User: The target is a RidA family protein from Pseudomonadota.

Target sequence: MRVGNTVYLAAQTPVVPETNEVAEGGFEGQLHQTFRNLRAMAQACDCTLANVVQVTVYITDISKFGTMNSIMAEYFPQPYPARTTVGAASLARGTMVAIDAILALPD

Starting nanobody, numbered sequentially along the chain: EVQLVESGGGLVRAGGSLRLSCAASLRSESLTMEVAGWFRQDPGKEREFVAAIMMSSDYTSYPDSVKGRFTISKDNARNAVYLQMNNLKPEDTAVYYCAVDAYNRRTGRFYEYWGQGTQVTVSS

A model of the two together, with the target as the first chain:
């Protein structure tokens, strides 16, 4: 959804688009797939992950915070987007992570 | 920089209780603790997750091995994190480490900090 120069992306899940199955590889595999899905959504808006200004990360196991930080750094250039992290008791389809994002479009 | 100091470890009989404390000293006003947790390790074994809490809410995570027996809590005003350990078993014997994931708003990065550990010994 776009409002002026701001795009609001729906939460991305760790679902592989081609198979409609949750990505394998536990938290790490799910997180990588979620970032890849987010990147694909940004590309569909003629953007990259560099245009992301805010993310909200939903996570069921907060013991993975170090792993989350390491993997996030692989996808986002500095300066990193603002991040809010939300612990959730469960997520759809038994997934471990979901991420929504706000993009700022170039003029 | 965050300095973490654990205390409250010791020797206790099976079925007993201990309360661990982790005092955090933040040396930069740009740092905010986001997640705090406890881990434990026996010599020759891999480090095991014990408990974690979000500093901005009361959301917690526990493995099944301690769920119902251990409770993590926090005091944001004191930058302190606690682990209440009840109904202790010999299997709970380990060095317990406090860990914190902190956000630095100047750098935009997360940094992981660890304490030096406190020994917990549960005798049968």
């Amino acid at each position: 959804m776009r409002v002026g120069n701001t795009v609001y992306l729906a939460a991305q899940t760790p679902v592989v688009p081609e198979t409609n199955e949750v990505a394998e590889g536990g938290f790490e595999g799910q997180l990588h797939q979620t970032f890849r899905n987010l990147r694909a959504m940004a590309q569909a808006c003629d953007c990259t992950l560099a245009n992301v200004v805010q993310v909200t990360v939903y996570i069921t196991d907060i013991s993975k915070f170090g792993t989350m930080n390491s993997i996030m750094a692989e996808y986002f250039p500095q300066p990193y987007p603002a991040r809010t992290t939300v612990g959730a008791a469960s997520l759809a389809r038994g997934t471990m992570v979901a991420i929504d994002a706000i993009l700022a479009l170039p003029d | 920089e965050v300095q973490l100091v654990e205390s409250g470890g010791g020797l206790v009989r099976a079925g007993g209780s201990l309360r661990l404390s982790c005092a955090a000293s933040l040396r930069s006003e740009s740092l905010t603790m986001e997640v705090a947790g406890w881990f434990r390790q026996d010599p020759g074994k891999e480090r095991e997750f014990v408990a974690a809490i979000m500093m901005s809410s009361d959301y917690t995570s526990y493995p099944d091995s301690v769920k119902g027996r251990f409770t993590i809590s926090k005091d944001n005003a004191r930058n302190a994190v606690y682990l209440q350990m009840n109904n202790l078993k010999p299997e709970d014997t380990a060095v317990y480490y406090c860990a914190v994931d902190a956000y630095n708003r100047r750098t935009g990065r997360f940094y992981e900090y660890w304490g030096q550990g406190t020994q917990v010994t549960v005798s049968s």

Model: Every structure and binding outcome here is a computed prediction, not a measurement.

User: How does the first candidate, M54V/T60Q/G108M, compare with the starting sequence?

Model: It ranks worse. In the binder's CDR2, Met54 becomes a shorter, branched valine and Thr60 a longer glutamine, while CDR3 trades flexible Gly108 for methionine. Neither sequence docks reliably, so contacts cannot explain the difference.

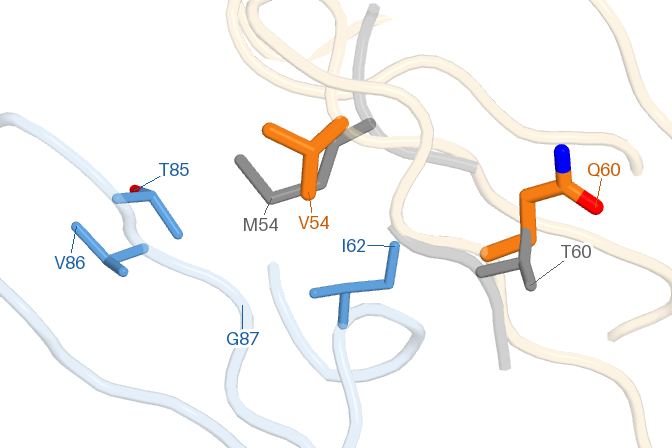
M54V/T60Q with target Ile62, Thr85, Val86 and Gly87, showing old side chains in gray, new ones in orange and target residues in blue. These views use one predicted model apiece and draw its polar contacts as dashes; the description keeps to bonds found in a majority of the models.

User: What about Y59R/D101F?

Model: The pair is predicted to weaken binding. It swaps an aromatic ring for a positive charge in CDR2, and a negative charge for a ring in CDR3. The binder's placement stays uncertain.

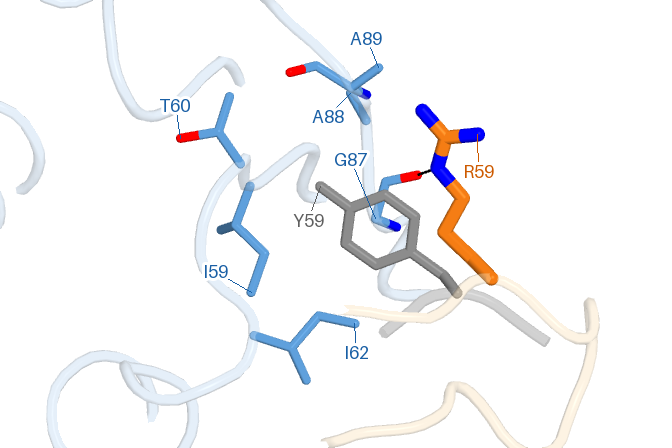
Y59R with target Ile59, Thr60, Ile62 and Gly87 to Ala89.

User: And Y59W/R109K?

Model: This candidate comes out behind in the prediction. Binder position 59 stays aromatic but grows, and 109 in CDR3 stays positive. Mild as that sounds, there is no dependable complex to show what it costs.

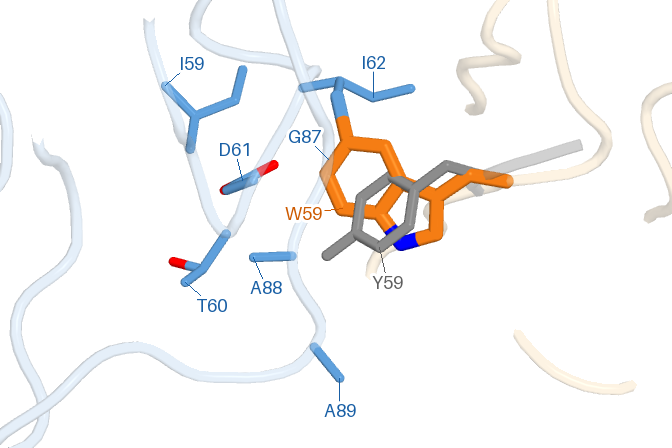
Y59W with target Ile59 to Ile62 and Gly87 to Ala89.

User: What does I53V/S61A do?

Model: It is predicted to impair binding. Both mutations trim the binder's CDR2, taking a carbon from Ile53 and the hydroxyl from Ser61. With docking unresolved, the cause is unknown.

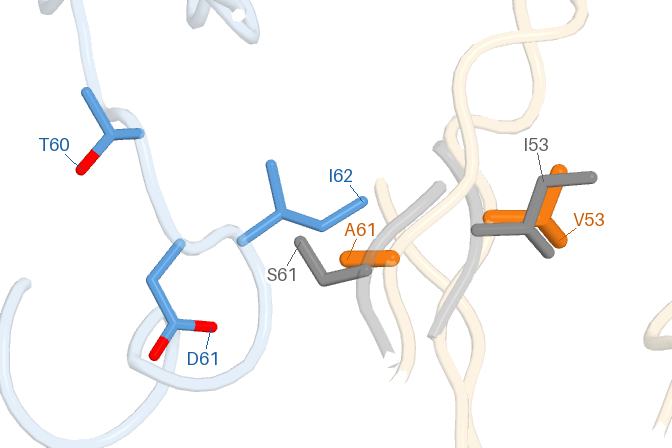
I53V/S61A with target Thr60, Asp61 and Ile62.

User: Suppose I53V is paired with Y59S.

Model: That ranks worse too. Serine keeps a hydroxyl at binder position 59 but gives up the ring, and no trustworthy pose emerges. The starting design remains the parent sequence.

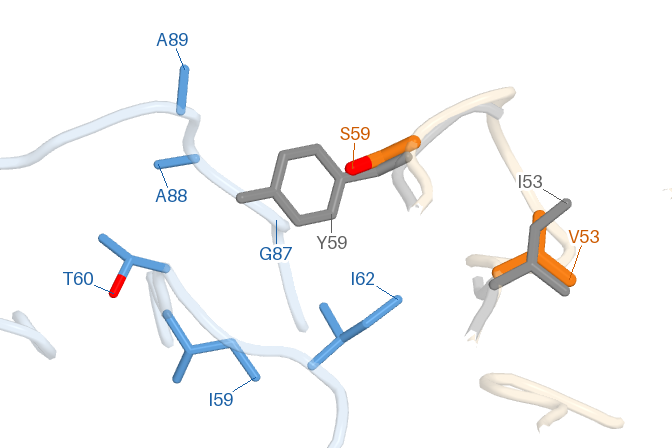
I53V/Y59S with target Ile59, Thr60, Ile62 and Gly87 to Ala89.

User: How does Y59E/G108S fare?

Model: The prediction puts it behind. The binder gains an acid in CDR2 and loses a glycine's backbone freedom in CDR3, still without settling on the target.

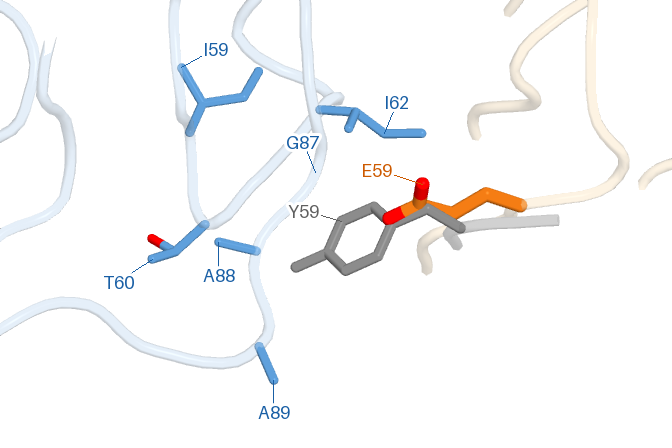
Y59E with target Ile59, Thr60, Ile62 and Gly87 to Ala89.

User: Next is S61M/D101T/F110Y.

Model: Together they are predicted to weaken binding. Binder position 61 becomes longer and nonpolar, 101 loses its charge, and the CDR3 ring at 110 gains a hydroxyl. Again the pose is too uncertain to offer a reason.

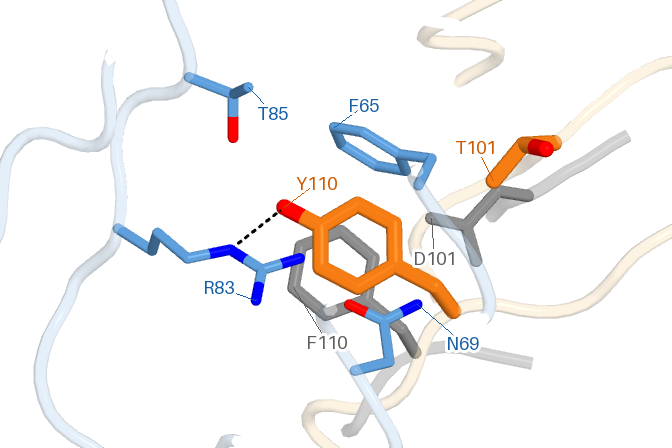
D101T/F110Y with target Phe65, Asn69, Arg83 and Thr85.

User: What happens with V35I/R109F?

Model: This candidate ranks better and becomes the parent sequence. A credible pose now appears. The binder's Ile35, in CDR1, rests against target Ile62 and Phe65, while its Phe109 lies against target Asn69, Ala73 and Tyr80. Added nonpolar surface plausibly helps anchor both loops, though the two contributions cannot be separated.

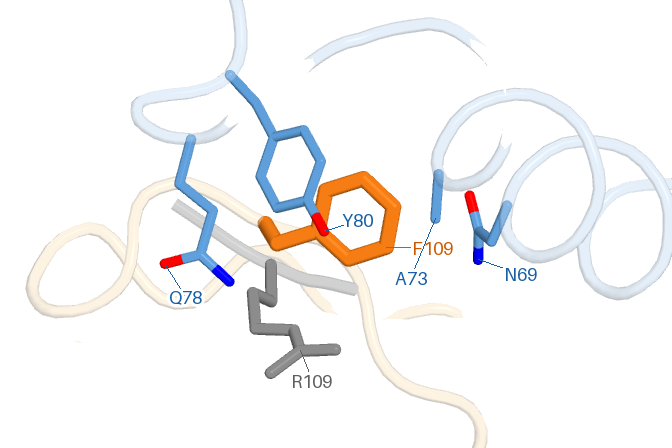
R109F with target Asn69, Ala73, Gln78 and Tyr80.

User: On that background, what about Y59R/F110L?

Model: It ranks far worse, and the defined pose disappears. In the parent sequence, binder Tyr59 hydrogen-bonds to the backbone of target Thr60 and Ala88 and nestles against Ile62, Gly87 and Ala88. Binder Phe110 leans on target Arg83. Arginine probably suits the uncharged patch at 59 poorly, and leucine offers Arg83 no flat ring, so either could be responsible.

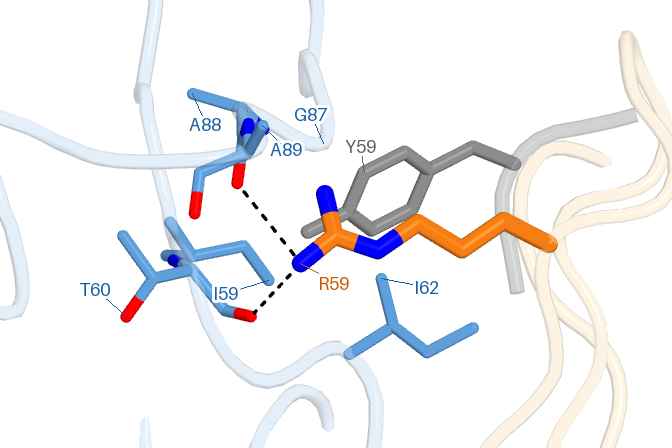
Y59R with target Ile59, Thr60, Ile62 and Gly87 to Ala89.

User: And I53T/E112R?

Model: These are predicted to impair binding. Binder Ile53 only grazes target Ile62, while Glu112 in CDR3 sits against the target helix at Phe65 and Gly66. With a more polar residue at 53 and the charge reversed at 112, docking becomes unreliable, so the cause is hard to locate.

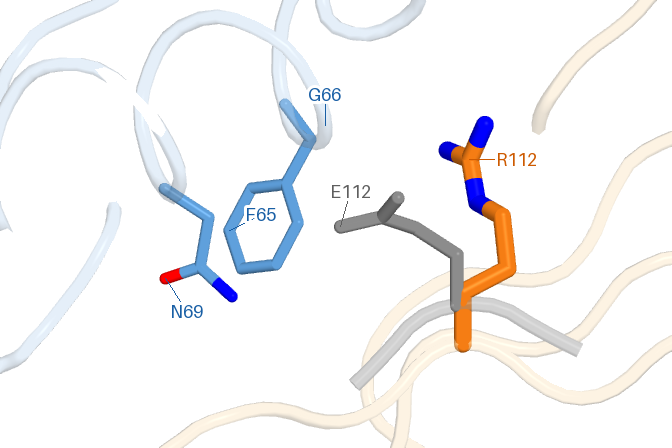
E112R with target Phe65, Gly66 and Asn69.

User: Where does M54L/Y59F land?

Model: It ranks about level with the parent sequence, which stays. Binder Met54 touches target Ile62, whereas Leu54 meets the strand at Thr85 and Val86. Binder Phe59 gives up tyrosine's hydrogen bonds but keeps its packing and also touches target Thr60. The binder's Glu112 loses contact with target Gly66. The hydroxyl at 59 looks dispensable, unless the leucine offsets its loss.

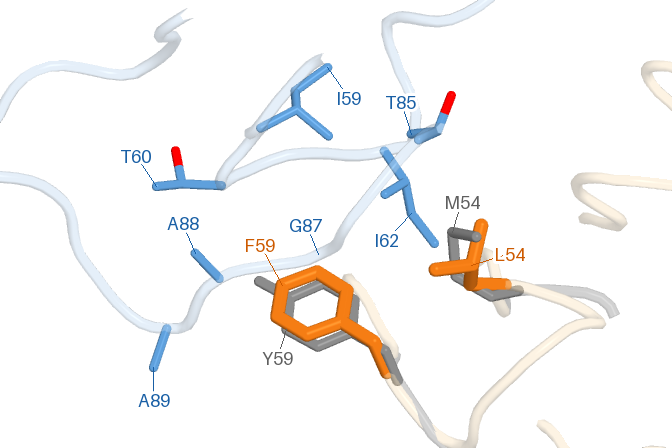
M54L/Y59F with target Ile59, Thr60, Ile62, Thr85 and Gly87 to Ala89.

User: What if Y59F comes with G108R?

Model: That combination is predicted to strengthen binding, and both mutations carry forward. Binder Phe59 again sheds the hydrogen bonds while holding on to target Ile62, Gly87 and Ala88. Where binder Gly108 merely brushes target Tyr80, Arg108 hydrogen-bonds to its backbone and presses against Ala82. That new grip is a plausible source of the gain, though G108R is not tested alone.

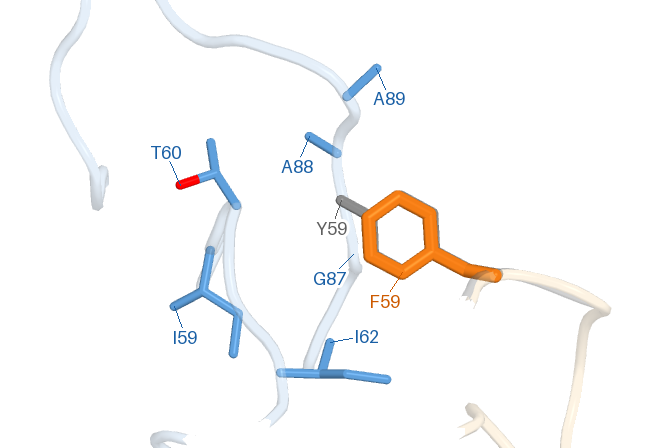
Y59F with target Ile59, Thr60, Ile62 and Gly87 to Ala89.

User: How about S61T/A99F?

Model: Predicted binding is essentially unchanged, so neither is kept. Binder Thr61 preserves serine's hydrogen bond to the backbone of target Ile62 and adds contact with Asp61. At the base of CDR3, Phe99 reaches target Phe65, which Ala99 does not steadily do, and binder Met54 picks up target Thr85. However, the binder's framework Phe39 loses Phe65, so one ring may simply be replacing another.

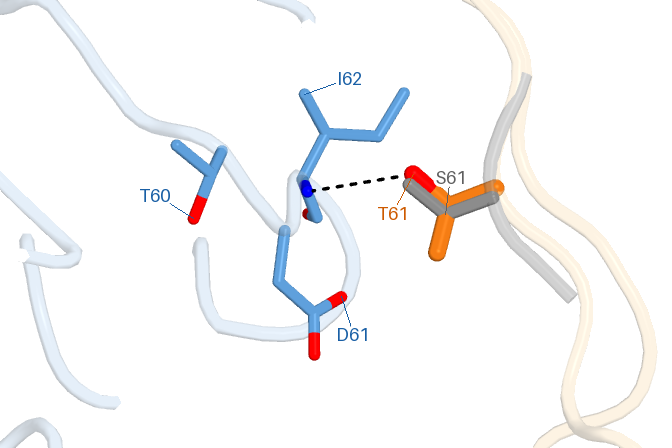
S61T with target Thr60, Asp61 and Ile62.

User: What comes of M54L/E112V?

Model: It comes out ahead in the prediction and is the new parent sequence. Binder position 54 switches from target Ile62 to Thr85. Val112 keeps glutamate's contact with target Phe65, but without placing a charge beside that nonpolar ring. Elsewhere, binder Glu34 gains a salt bridge to target Arg83. The better match at 112 may help, but the benefit belongs to the pair.

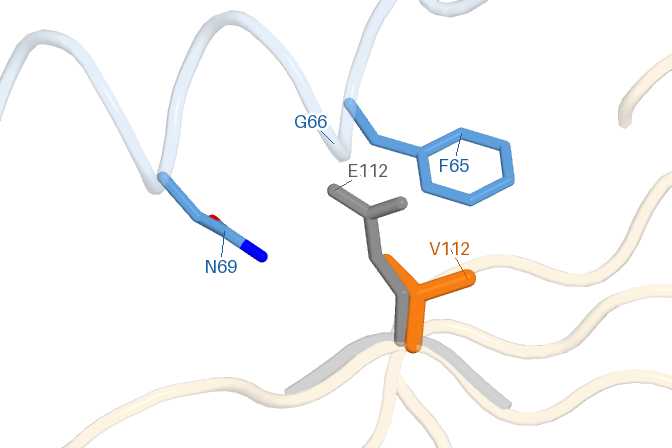
E112V with target Phe65, Gly66 and Asn69.

User: And F59S/S61D?

Model: This is predicted to weaken binding severely, with no reliable pose left. Binder Phe59 covers target Thr60, Ile62, Gly87 and Ala88, a surface serine is too small to span. Binder Ser61 hydrogen-bonds to the backbone of target Ile62, and aspartate there would bring a negative charge close to the target's Asp61. Lost packing and repulsion are both reasonable suspects.

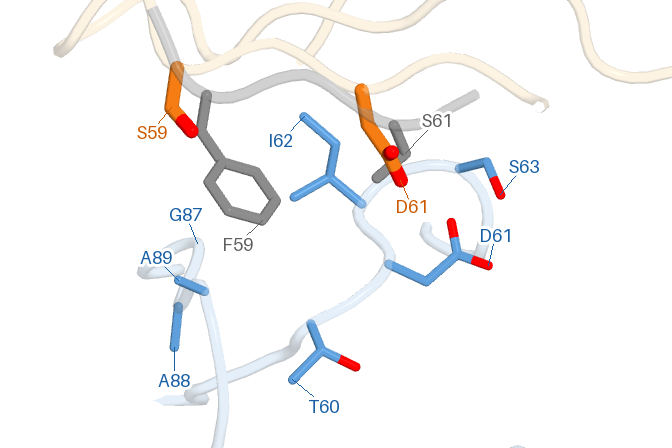
F59S/S61D with target Thr60 to Ser63 and Gly87 to Ala89.

User: What is the outcome for E34D/S57Q/F110W?

Model: It is predicted to improve binding, and all three enter the parent sequence. In CDR1, the shorter Asp34 retains glutamate's salt bridge to target Arg83 and hydrogen bond to Thr85. In CDR2, Gln57 hydrogen-bonds to the backbone of target Gly87, where serine has no lasting contact. Binder Phe110 touches target Arg83 and makes a backbone hydrogen bond to Asn69; Trp110 drops that bond but spreads across Asn69, Tyr80 and Arg83.

The neighbors adjust too. Binder Leu54 reaches target Val86, binder Ser61 bonds to target Asp61, and binder Tyr103 bonds to the backbone of target Tyr80, although binder Phe109 lets go of Asn69. The fit seems broadly closer, with no single mutation clearly responsible.

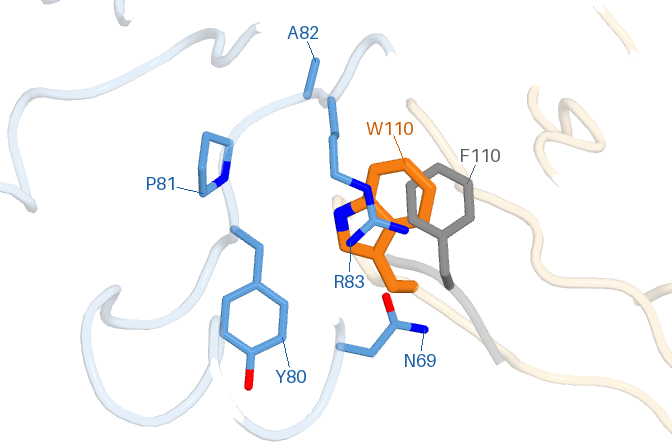
F110W with target Asn69 and Tyr80 to Arg83.

User: How does Q57W/R108V do?

Model: It falls far behind in the prediction. Binder Trp57 hydrogen-bonds to the backbone of target Thr85 instead of Gly87. Binder Arg108 lies against target Pro79 and pairs backbone to backbone with Tyr80, whereas Val108 just touches Tyr80. Binder Tyr103 also loses its bond to target Tyr80 and its contact with Pro81, and Trp110 leaves Asn69, while Ala99 gains Phe65. Valine could in principle make the same backbone bond, so these losses suggest that CDR3 shifts, through either mutation or both.

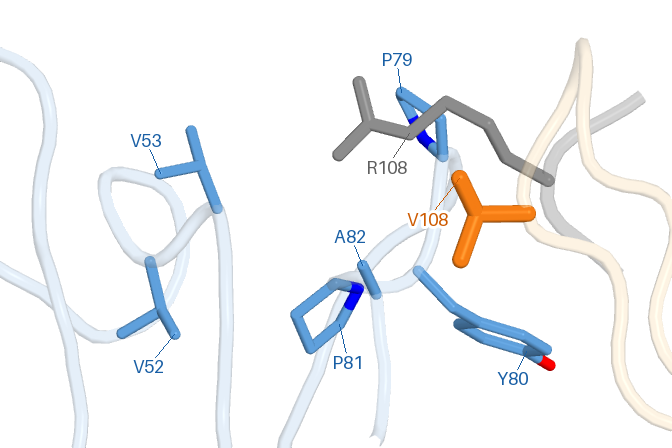
R108V with target Val52, Val53 and Pro79 to Ala82.

User: Which design is best overall?

Model: The one carrying E34D/V35I/M54L/S57Q/Y59F/G108R/R109F/F110W/E112V. It ranks far better than the start, with moderate confidence in its predicted interface.

Final sequence: EVQLVESGGGLVRAGGSLRLSCAASLRSESLTMDIAGWFRQDPGKEREFVAAILMSQDFTSYPDSVKGRFTISKDNARNAVYLQMNNLKPEDTAVYYCAVDAYNRRTRFWYVYWGQGTQVTVSS

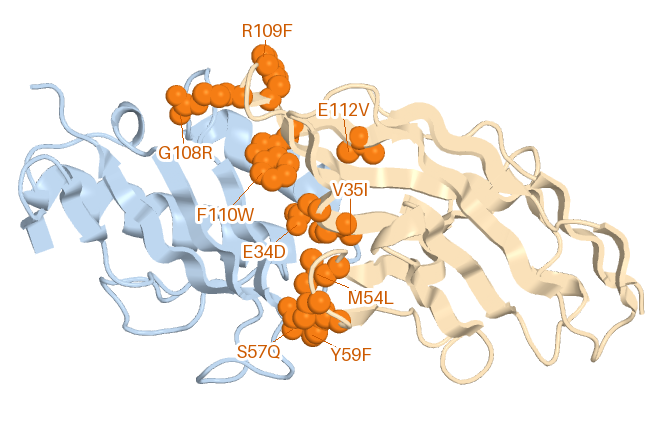
The whole final complex, with the target pale blue, the binder pale orange and side chains that differ from the start as orange spheres.

User: What does this target want from a binder?

Model: The predictions favor nonpolar cover for target Ile62 and Phe65, supplied by binder Ile35, Phe39, Ala52, Phe59 and Val112. At binder position 59 they favor a six-membered ring, phenylalanine or tyrosine, bridging Ile62 and the target's Gly87 and Ala88.

Target Arg83 is matched by acids: binder Asp34 and Asp101 form salt bridges to it and hydrogen-bond to target Thr85 and Asn69, respectively. The target stretch from Gln78 to Arg83 suits the binder's aromatic Tyr103, Phe109 and Trp110, with Arg108 pairing along its backbone. In CDR2, the predictions favor Leu54 against the target strand, Gln57 reaching the backbone of Gly87, and a small hydroxyl side chain at 61.

Since mutations come in groups, the cautions are inferences. The predictions disfavor charged, tiny or oversized residues at binder position 59, and candidates that remove the acid at 101 or the ring at 110, put an acid at 61 or arginine at 112, or loosen CDR3's hold around target Tyr80.